# Nanobody mutations against a Lactobacillus helicase C-terminal domain protein

Target, helicase C-terminal domain protein from Lactobacillus: MIKQIKQILDMKKPLLIFVPRIKELPAYEEYISSIFKASKIVSVYAGDKDRQAKVASFRKREIDILLTTTILERGVTFKHVQVIVIAADDPIYNTPSLVQIAGRVGRSADDRDGLVLFCYHKYTKSIREAMRQIRMMNR

Starting nanobody, numbered sequentially along the chain: EVQLVESGGGLVQTGDSLRLSCAASGSISNILGMAWFRQAPGKQRELVARVFIPDITNYADFAKVRFTISRDTAKQTVYLQMSSLRPEDTAVYYCAVLIPSERYWGQGTQVTVSS

The two are predicted to dock like this:
């Protein structure tokens, strides 16, 4: 995970990190911020009153890494965005949700290699099925 | 369950060195890191040093020069090497395992520095 975060930041690409639970956002934000001290890192959740401002700042590249527990606004696209899912084996994630999250990766004619990374301890059936569906969608 | 056992505390004189050890046992998933905290009499518990996985260290200002945190991955053990000890370092020192939702704490080991 940390190696891939560094690679994305070195390429100056925006990074969207999915965290399974709101109560875990502060710990992950502190962890990642302590490693990548020069990067602008912000967390957002569905009930966040500052959500729209935070998402707008991320779209403007004023925020390097956006940590989120939820799929952001419908119809909002994030050009060149890279995606990481922390604890993709958490029961809160199922195959449809993992596929929907993976679909947030930004691809264009000049950037076909958008990263979607699932981090896990257990290779669940949901992860395996999601990866199979994502591979079929990318052919 | 996770159990944390601190050792290496004691009574020392100003200027002495001391090495604290903390062994973690049990099954631990989603570990972000391990840390040392301390609590002096009448004060709040404060961070001394922290090591995030894989090996990113952070120190409180008072610890940056005199203390070194290290980890033995094979033994799930964290160490705090303390040098040039001062009476102000007198406290109970606690080991912690850091996971996203909570922290696991040891019972603490007393360090007493006489002038």
């Amino acid at each position: 995970m940390i190696k891939q975060i560094k690679q994305i930041l070195d390429m100056k690409k925006p990074l969207l990190i999915f965290v399974p639970r709101i109560k875990e956002l502060p710990a992950y934000e502190e962890y990642i911020s302590s490693i990548f001290k020069a990067s602008k890192i912000v967390s957002v959740y569905a009930g966040d009153k500052d959500r729209q401002a935070k998402v707008a700042s991320f779209r403007k590249r004023e925020i390097d890494i956006l940590l989120t527990t939820t799929i952001l606004e419908r119809g909002v696209t994030f050009k060149h965005v890279q995606v990481i899912v922390i604890a993709a084996d958490d029961p809160i994630y199922n195959t449809p949700s993992l596929v929907q999250i993976a679909g947030r990766v930004g691809r264009s004619a000049d950037d076909r290699d958008g990263l979607v990374l699932f981090c896990y301890h257990k290779y669940t059936k949901s992860i395996r099925e999601a990866m199979r569906q994502i591979r079929m969608m990318n052919r | 369950e996770v159990q944390l056992v601190e050792s290496g505390g004691g009574l020392v004189q100003t200027g002495d060195s001391l090495r604290l050890s903390c062994a973690a046992s049990g099954s631990i998933s989603n570990i972000l890191g391990m840390a040392w905290f301390r609590q002096a009499p009448g004060k709040q518990r404060e961070l001394v040093a922290r090591v995030f996985i894989p090996d990113i260290t952070n120190y409180a200002d008072f610890a940056k020069v005199r203390f070194t945190i290290s980890r033995d991955t094979a033994k799930q053990t964290v160490y705090l090497q303390m040098s040039s000890l001062r009476p102000e370092d007198t406290a109970v020192y606690y080991c912690a395992v850091l996971i996203p939702s909570e922290r696991y704490w040891g019972q603490g080991t007393q360090v007493t520095v006489s002038s």

All structures and binding changes here are computed predictions, not measurements.

## L to W at position 32

Problem: How does the binder fare with L to W at position 32, in CDR1?

Solution: The variant ranks worse, so the starting design remains the reference, meaning the best design so far. Neither has a reliable placement on the target, leaving no contacts to explain the difference.

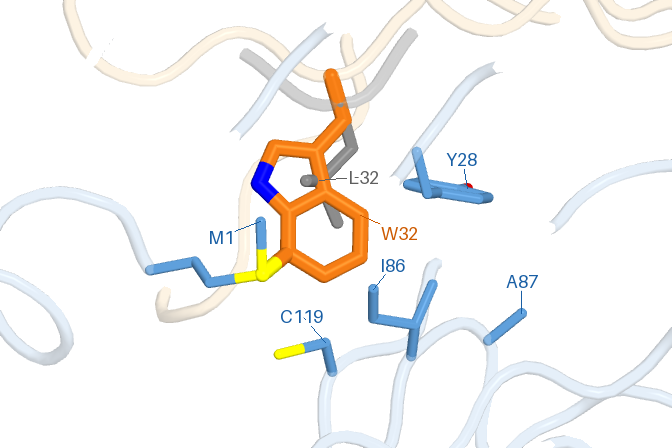
L to W at position 32, old binder overlaid on the new pose, with the old side chain gray, the new one orange and target M1, Y28, I86, A87 and C119 blue. Each close-up shows one of several predicted models, with close polar atoms joined by dashes; the text counts only contacts that most of the models share.

## F to G at position 52

Problem: What follows from F to G at position 52, in CDR2?

Solution: The predicted effect is negative, and F52 stays. Glycine removes an aromatic ring and loosens the backbone, but both poses are too uncertain to show whether either change matters.

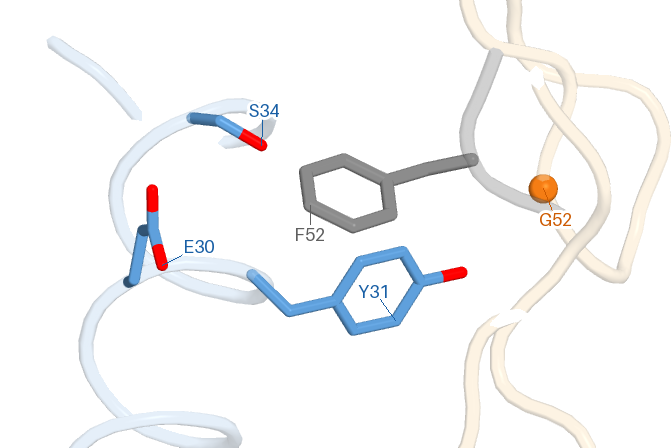
F to G at position 52, with target E30, Y31 and S34.

## S to K at position 101

Problem: What does S to K at position 101 do in CDR3?

Solution: It is expected to hurt and is dropped. Lysine adds length and positive charge, but with no dependable pose before or after, the cause is unclear.

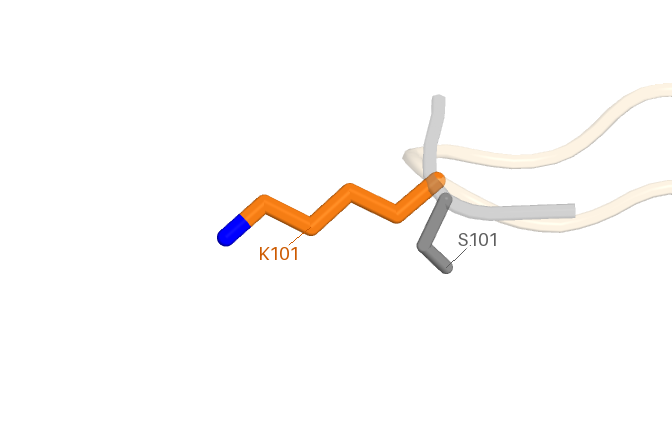
S to K at position 101, old binder overlaid on the new pose, with no target residue near enough to draw.

## F to Y at position 52

Problem: How does F to Y at position 52 compare?

Solution: The variant ranks about level with the reference, which stands. Tyrosine keeps the ring that glycine removes, hinting that the ring is useful, although the binder's placement remains unresolved.

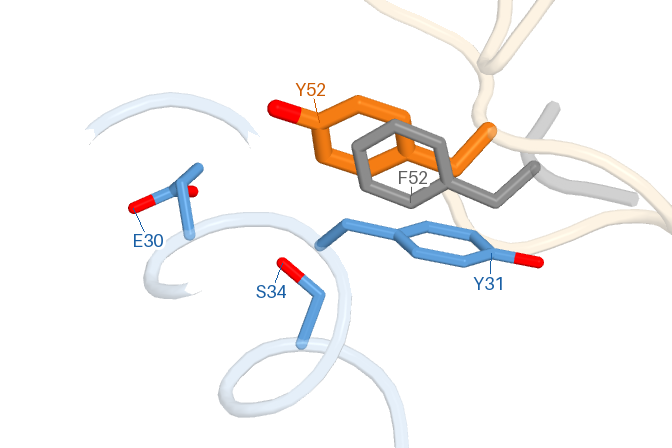
F to Y at position 52, with target E30, Y31 and S34.

## I to L at position 56 and S to F at position 101

Problem: What happens with I to L at position 56, in CDR2, plus S to F at position 101?

Solution: This variant is predicted to bind more weakly and is set aside. Neither design docks convincingly, and the reshaped side chain at 56 cannot be judged apart from the added ring at 101.

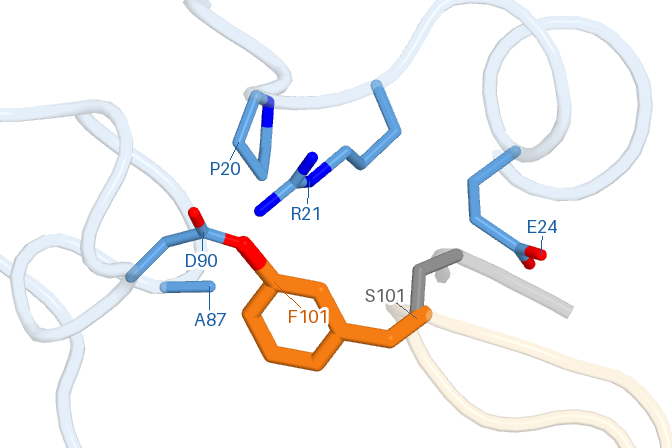
S to F at position 101, old binder overlaid on the new pose, with target P20, R21, E24, A87 and D90.

## S to Y at position 29

Problem: What comes of S to Y at position 29, in CDR1?

Solution: The predicted effect is neutral, so S29 stays. The tyrosine finds no consistent partner on the target, which may be why its extra surface adds nothing.

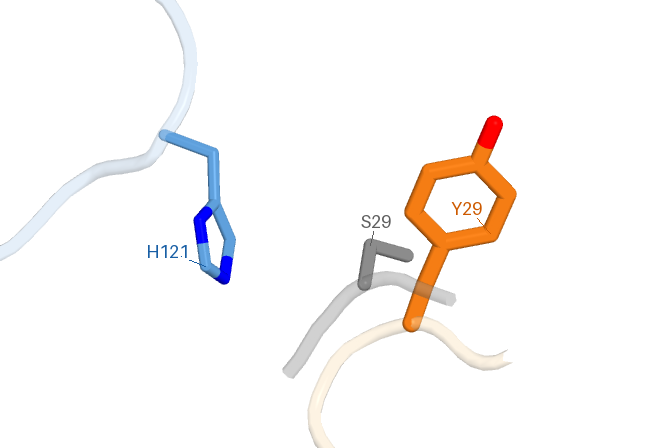
S to Y at position 29, with target H121.

## S to P at position 101

Problem: How does the binder respond to S to P at position 101?

Solution: The variant ranks better and becomes the reference. Where the serine version has no settled pose, P101 rests against the target's helical K23 and E24. Proline restricts the backbone, so it may hold CDR3 in a shape that fits there.

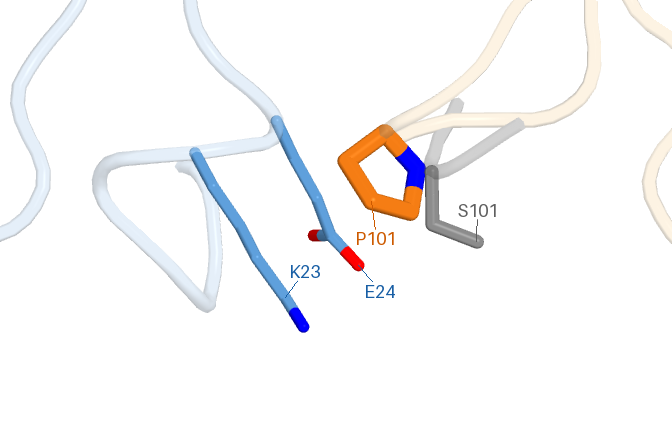
S to P at position 101, with target K23 and E24.

## N to Q at position 58

Problem: What is the effect of N to Q at position 58, in CDR2?

Solution: The mutation is expected to help and is carried forward. N58 only grazes target S34 and K37, whereas Q58 hydrogen-bonds to the backbone of S34. One extra methylene probably brings the amide within reach.

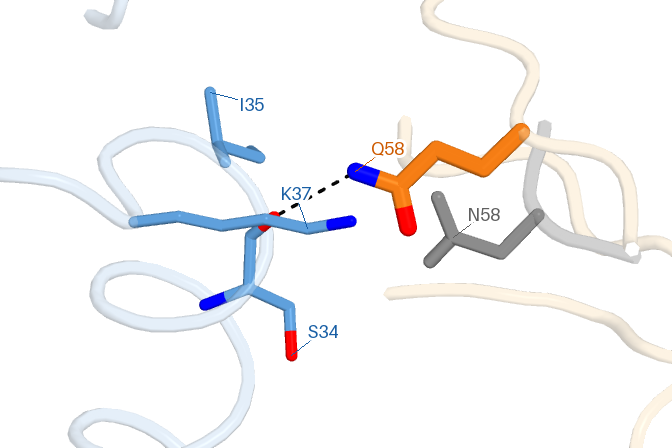
N to Q at position 58, with target S34, I35 and K37.

## I to D at position 53

Problem: What does I to D at position 53, in CDR2, do to this reference?

Solution: The predicted effect is negative, and I53 stays. Both residues make a backbone hydrogen bond to target Y31, so the contacts do not explain the decline.

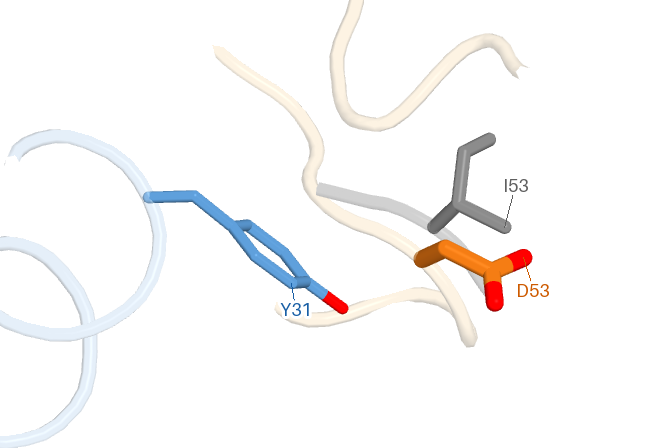
I to D at position 53, with target Y31.

## I to L at positions 53 and 56

Problem: How does the design fare with I to L at both positions 53 and 56?

Solution: It ranks far worse, and both isoleucines stay. In the reference, I53 makes its backbone bond to target Y31 while I56 nestles against target I2 and I35; the variant cannot be placed reliably. Leucine is similarly hydrophobic but branches differently, so shape may matter at one or both sites.

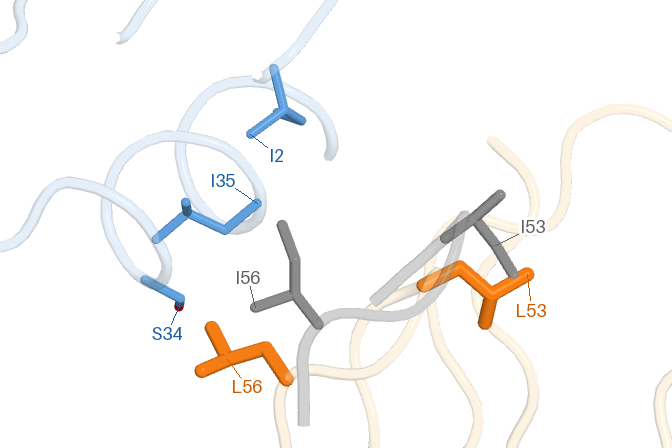
I to L at positions 53 and 56, with target I2, S34 and I35.

## G to I at position 33 and P to S at position 101

Problem: What results from G to I at position 33, in CDR1, together with P to S at position 101?

Solution: The variant is predicted to bind more tightly and becomes the reference. G33 has no lasting contact, while I33 lies against target E30 and Y31. The restored S101 only brushes target K23 and E24, where proline sits more closely.

Elsewhere, binder N30 switches its hydrogen bond from target Y28 to H121. Binder L32 gains contact with target A27 as binder P100 loses it, and binder L98 reaches target E30. Added hydrophobic surface at 33 is a plausible cause, but neither mutation is tested alone on this reference.

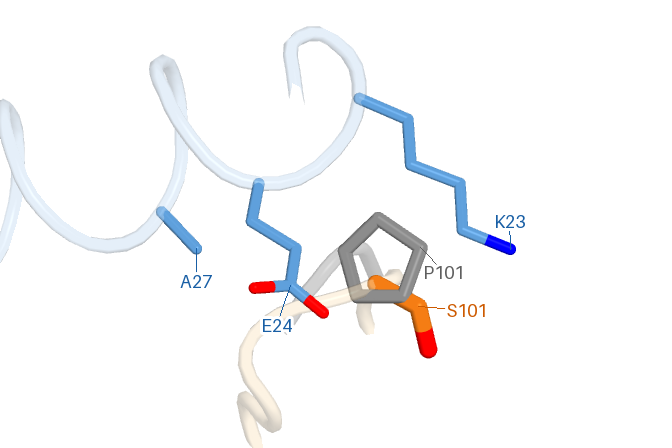
P to S at position 101, with target K23, E24 and A27.

## L to V at position 32

Problem: What about L to V at position 32?

Solution: The predicted effect is strongly negative, so L32 stays. Leucine fits against target A27, Y28 and Y31, and with valine the pose becomes uncertain. Valine may be too short for this patch; the earlier tryptophan result suggests that bulk alone is not enough either.

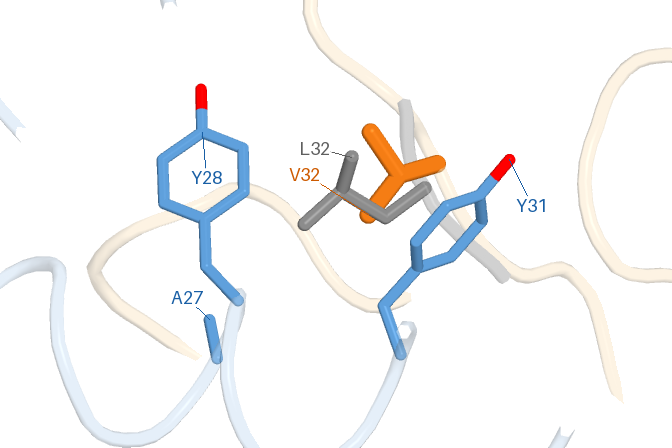
L to V at position 32, variant overlaid on the earlier pose, with target A27, Y28 and Y31.

## L to F at position 98 and R to I at position 103

Problem: What happens in CDR3 with L to F at position 98 and R to I at position 103?

Solution: The pair is expected to hurt badly and is discarded. In the reference, L98 contacts target A27 and E30, and R103 forms a salt bridge with E30. The variant has no trustworthy pose. Isoleucine cannot pair with a charge and phenylalanine may crowd the helix, but their effects cannot be separated.

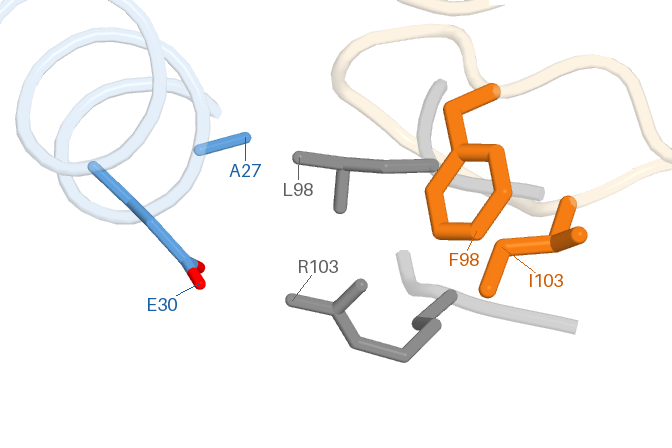
L to F at position 98 and R to I at position 103, with target A27 and E30.

## L to P at position 98 and R to K at position 103

Problem: How does L to P at position 98 with R to K at position 103 compare?

Solution: This variant ranks far below the reference, which is kept. No clear pose survives to support the contacts with target A27 and E30. Keeping a positive charge at 103 does not suffice here: proline may distort CDR3, lysine may miss arginine's geometry, or both.

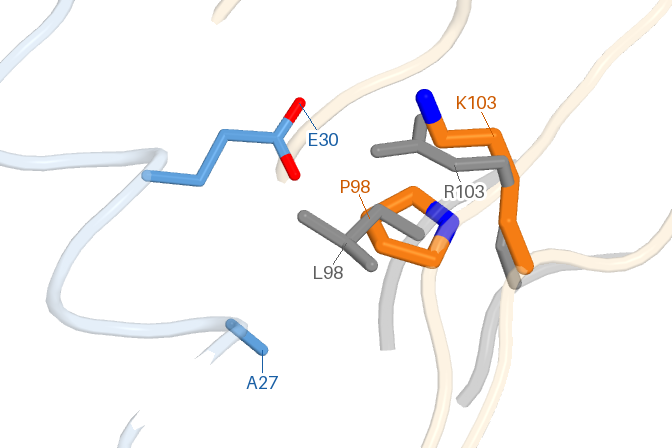
L to P at position 98 and R to K at position 103, variant overlaid on the earlier pose, with target A27 and E30.

## F to E at position 52

Problem: What does F to E at position 52 do?

Solution: The variant is predicted to bind much more weakly, and F52 stays. The ring covers target Y31, S34 and I35, while the glutamate version has no definite placement. This largely nonpolar patch seems to favor an aromatic partner, consistent with the earlier glycine and tyrosine results.

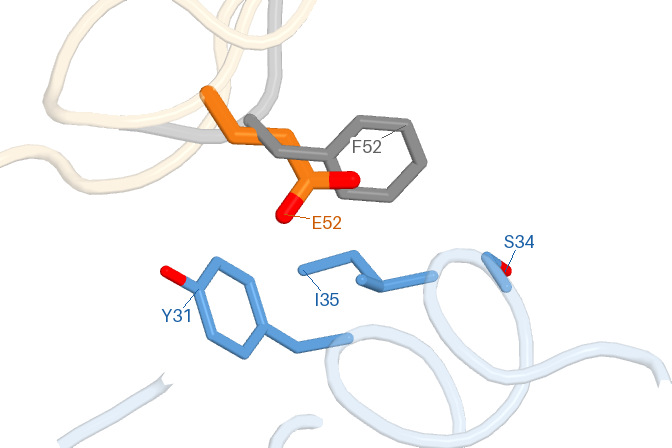
F to E at position 52, variant overlaid on the earlier pose, with target Y31, S34 and I35.

## I to D at position 53, with I33 and S101

Problem: What does I to D at position 53 do now that the reference carries I33 and S101?

Solution: This time the predicted effect is positive, and D53 is kept. The backbone hydrogen bond to target Y31 persists, and neighboring binder P54 gains contact with target I2. A small shift of CDR2 may be responsible. The opposite result earlier suggests that this mutation's value depends on the rest of the binder.

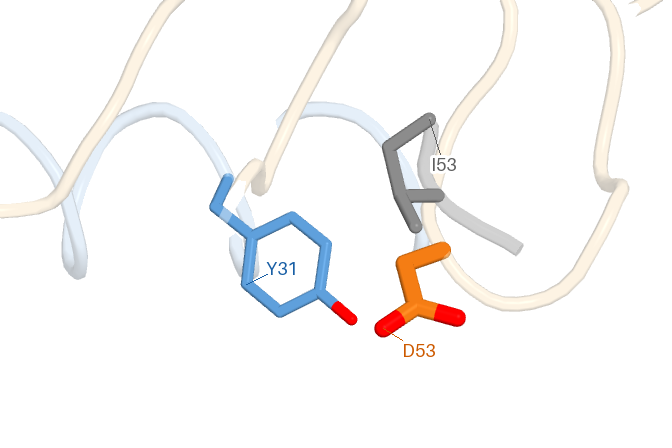
I to D at position 53, with target Y31.

## L to W at position 98

Problem: What follows from L to W at position 98 on its own?

Solution: The variant ranks far worse, so L98 stays. Tryptophan hydrogen-bonds to target E30, replacing leucine's close fit against A27 and E30. That bond apparently cannot offset a poorer shape, a reading compatible with both paired variants at this position.

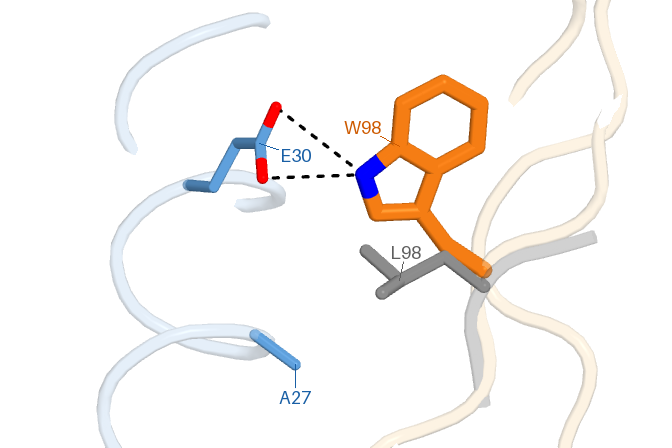
L to W at position 98, with target A27 and E30.

## P to T at position 100

Problem: How does the binder fare with P to T at position 100, in CDR3?

Solution: The mutation is expected to hurt greatly, and P100 stays. Proline sits against target E24 and Y28, whereas the threonine variant lacks a reliable pose. The ring probably provides both a contact surface and loop stiffness.

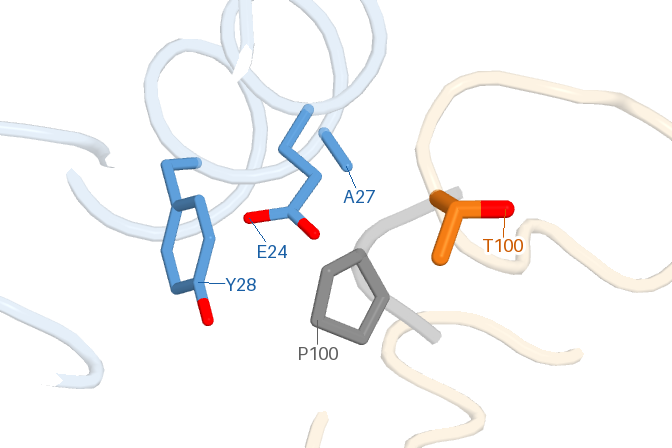
P to T at position 100, with target E24, A27 and Y28.

## What this target wants from a binder

The best design carries G to I at position 33, I to D at position 53 and N to Q at position 58. It ranks far better than the start, and its modelled interface is confident.

Final nanobody: EVQLVESGGGLVQTGDSLRLSCAASGSISNILIMAWFRQAPGKQRELVARVFDPDITQYADFAKVRFTISRDTAKQTVYLQMSSLRPEDTAVYYCAVLIPSERYWGQGTQVTVSS

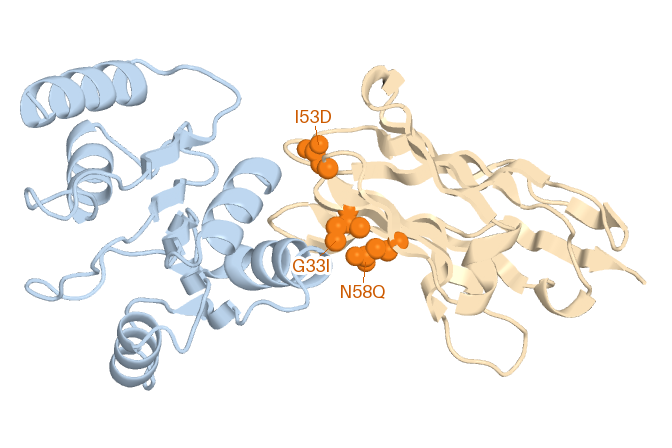
The whole final complex, with the target pale blue, the binder pale orange and side chains that differ from the start as orange spheres.

The predictions favor close-fitting hydrophobic side chains along the target's helical surface from E24 to I35. Binder L32 and I33 meet target Y31, with L32 also covering A27 and Y28, and an aromatic ring at 52 spans Y31, S34 and I35. Binder P54 meets target I2, and I56 meets I35. In CDR3, leucine at 98 suits target A27 and E30, and proline at 100 suits E24 and Y28.

Polar contacts complete the modelled interface. Binder N30 hydrogen-bonds to target H121, R50 to S34, and Q58 to the S34 backbone. The backbone of binder D53 bonds to target Y31, and R103 pairs with target E30. N30, R50 and P54 are never mutated, and I33, I56 and R103 change only in pairs, so their individual importance is less certain.

The predictions disfavor valine or tryptophan at 32, glycine or glutamate at 52, tryptophan at 98, threonine at 100, and the tested double mutations at 53 and 56 or at 98 and 103. They favor aspartate at 53 only in the binder carrying I33 and S101, so a mutation can be worth retesting once the interface around it changes.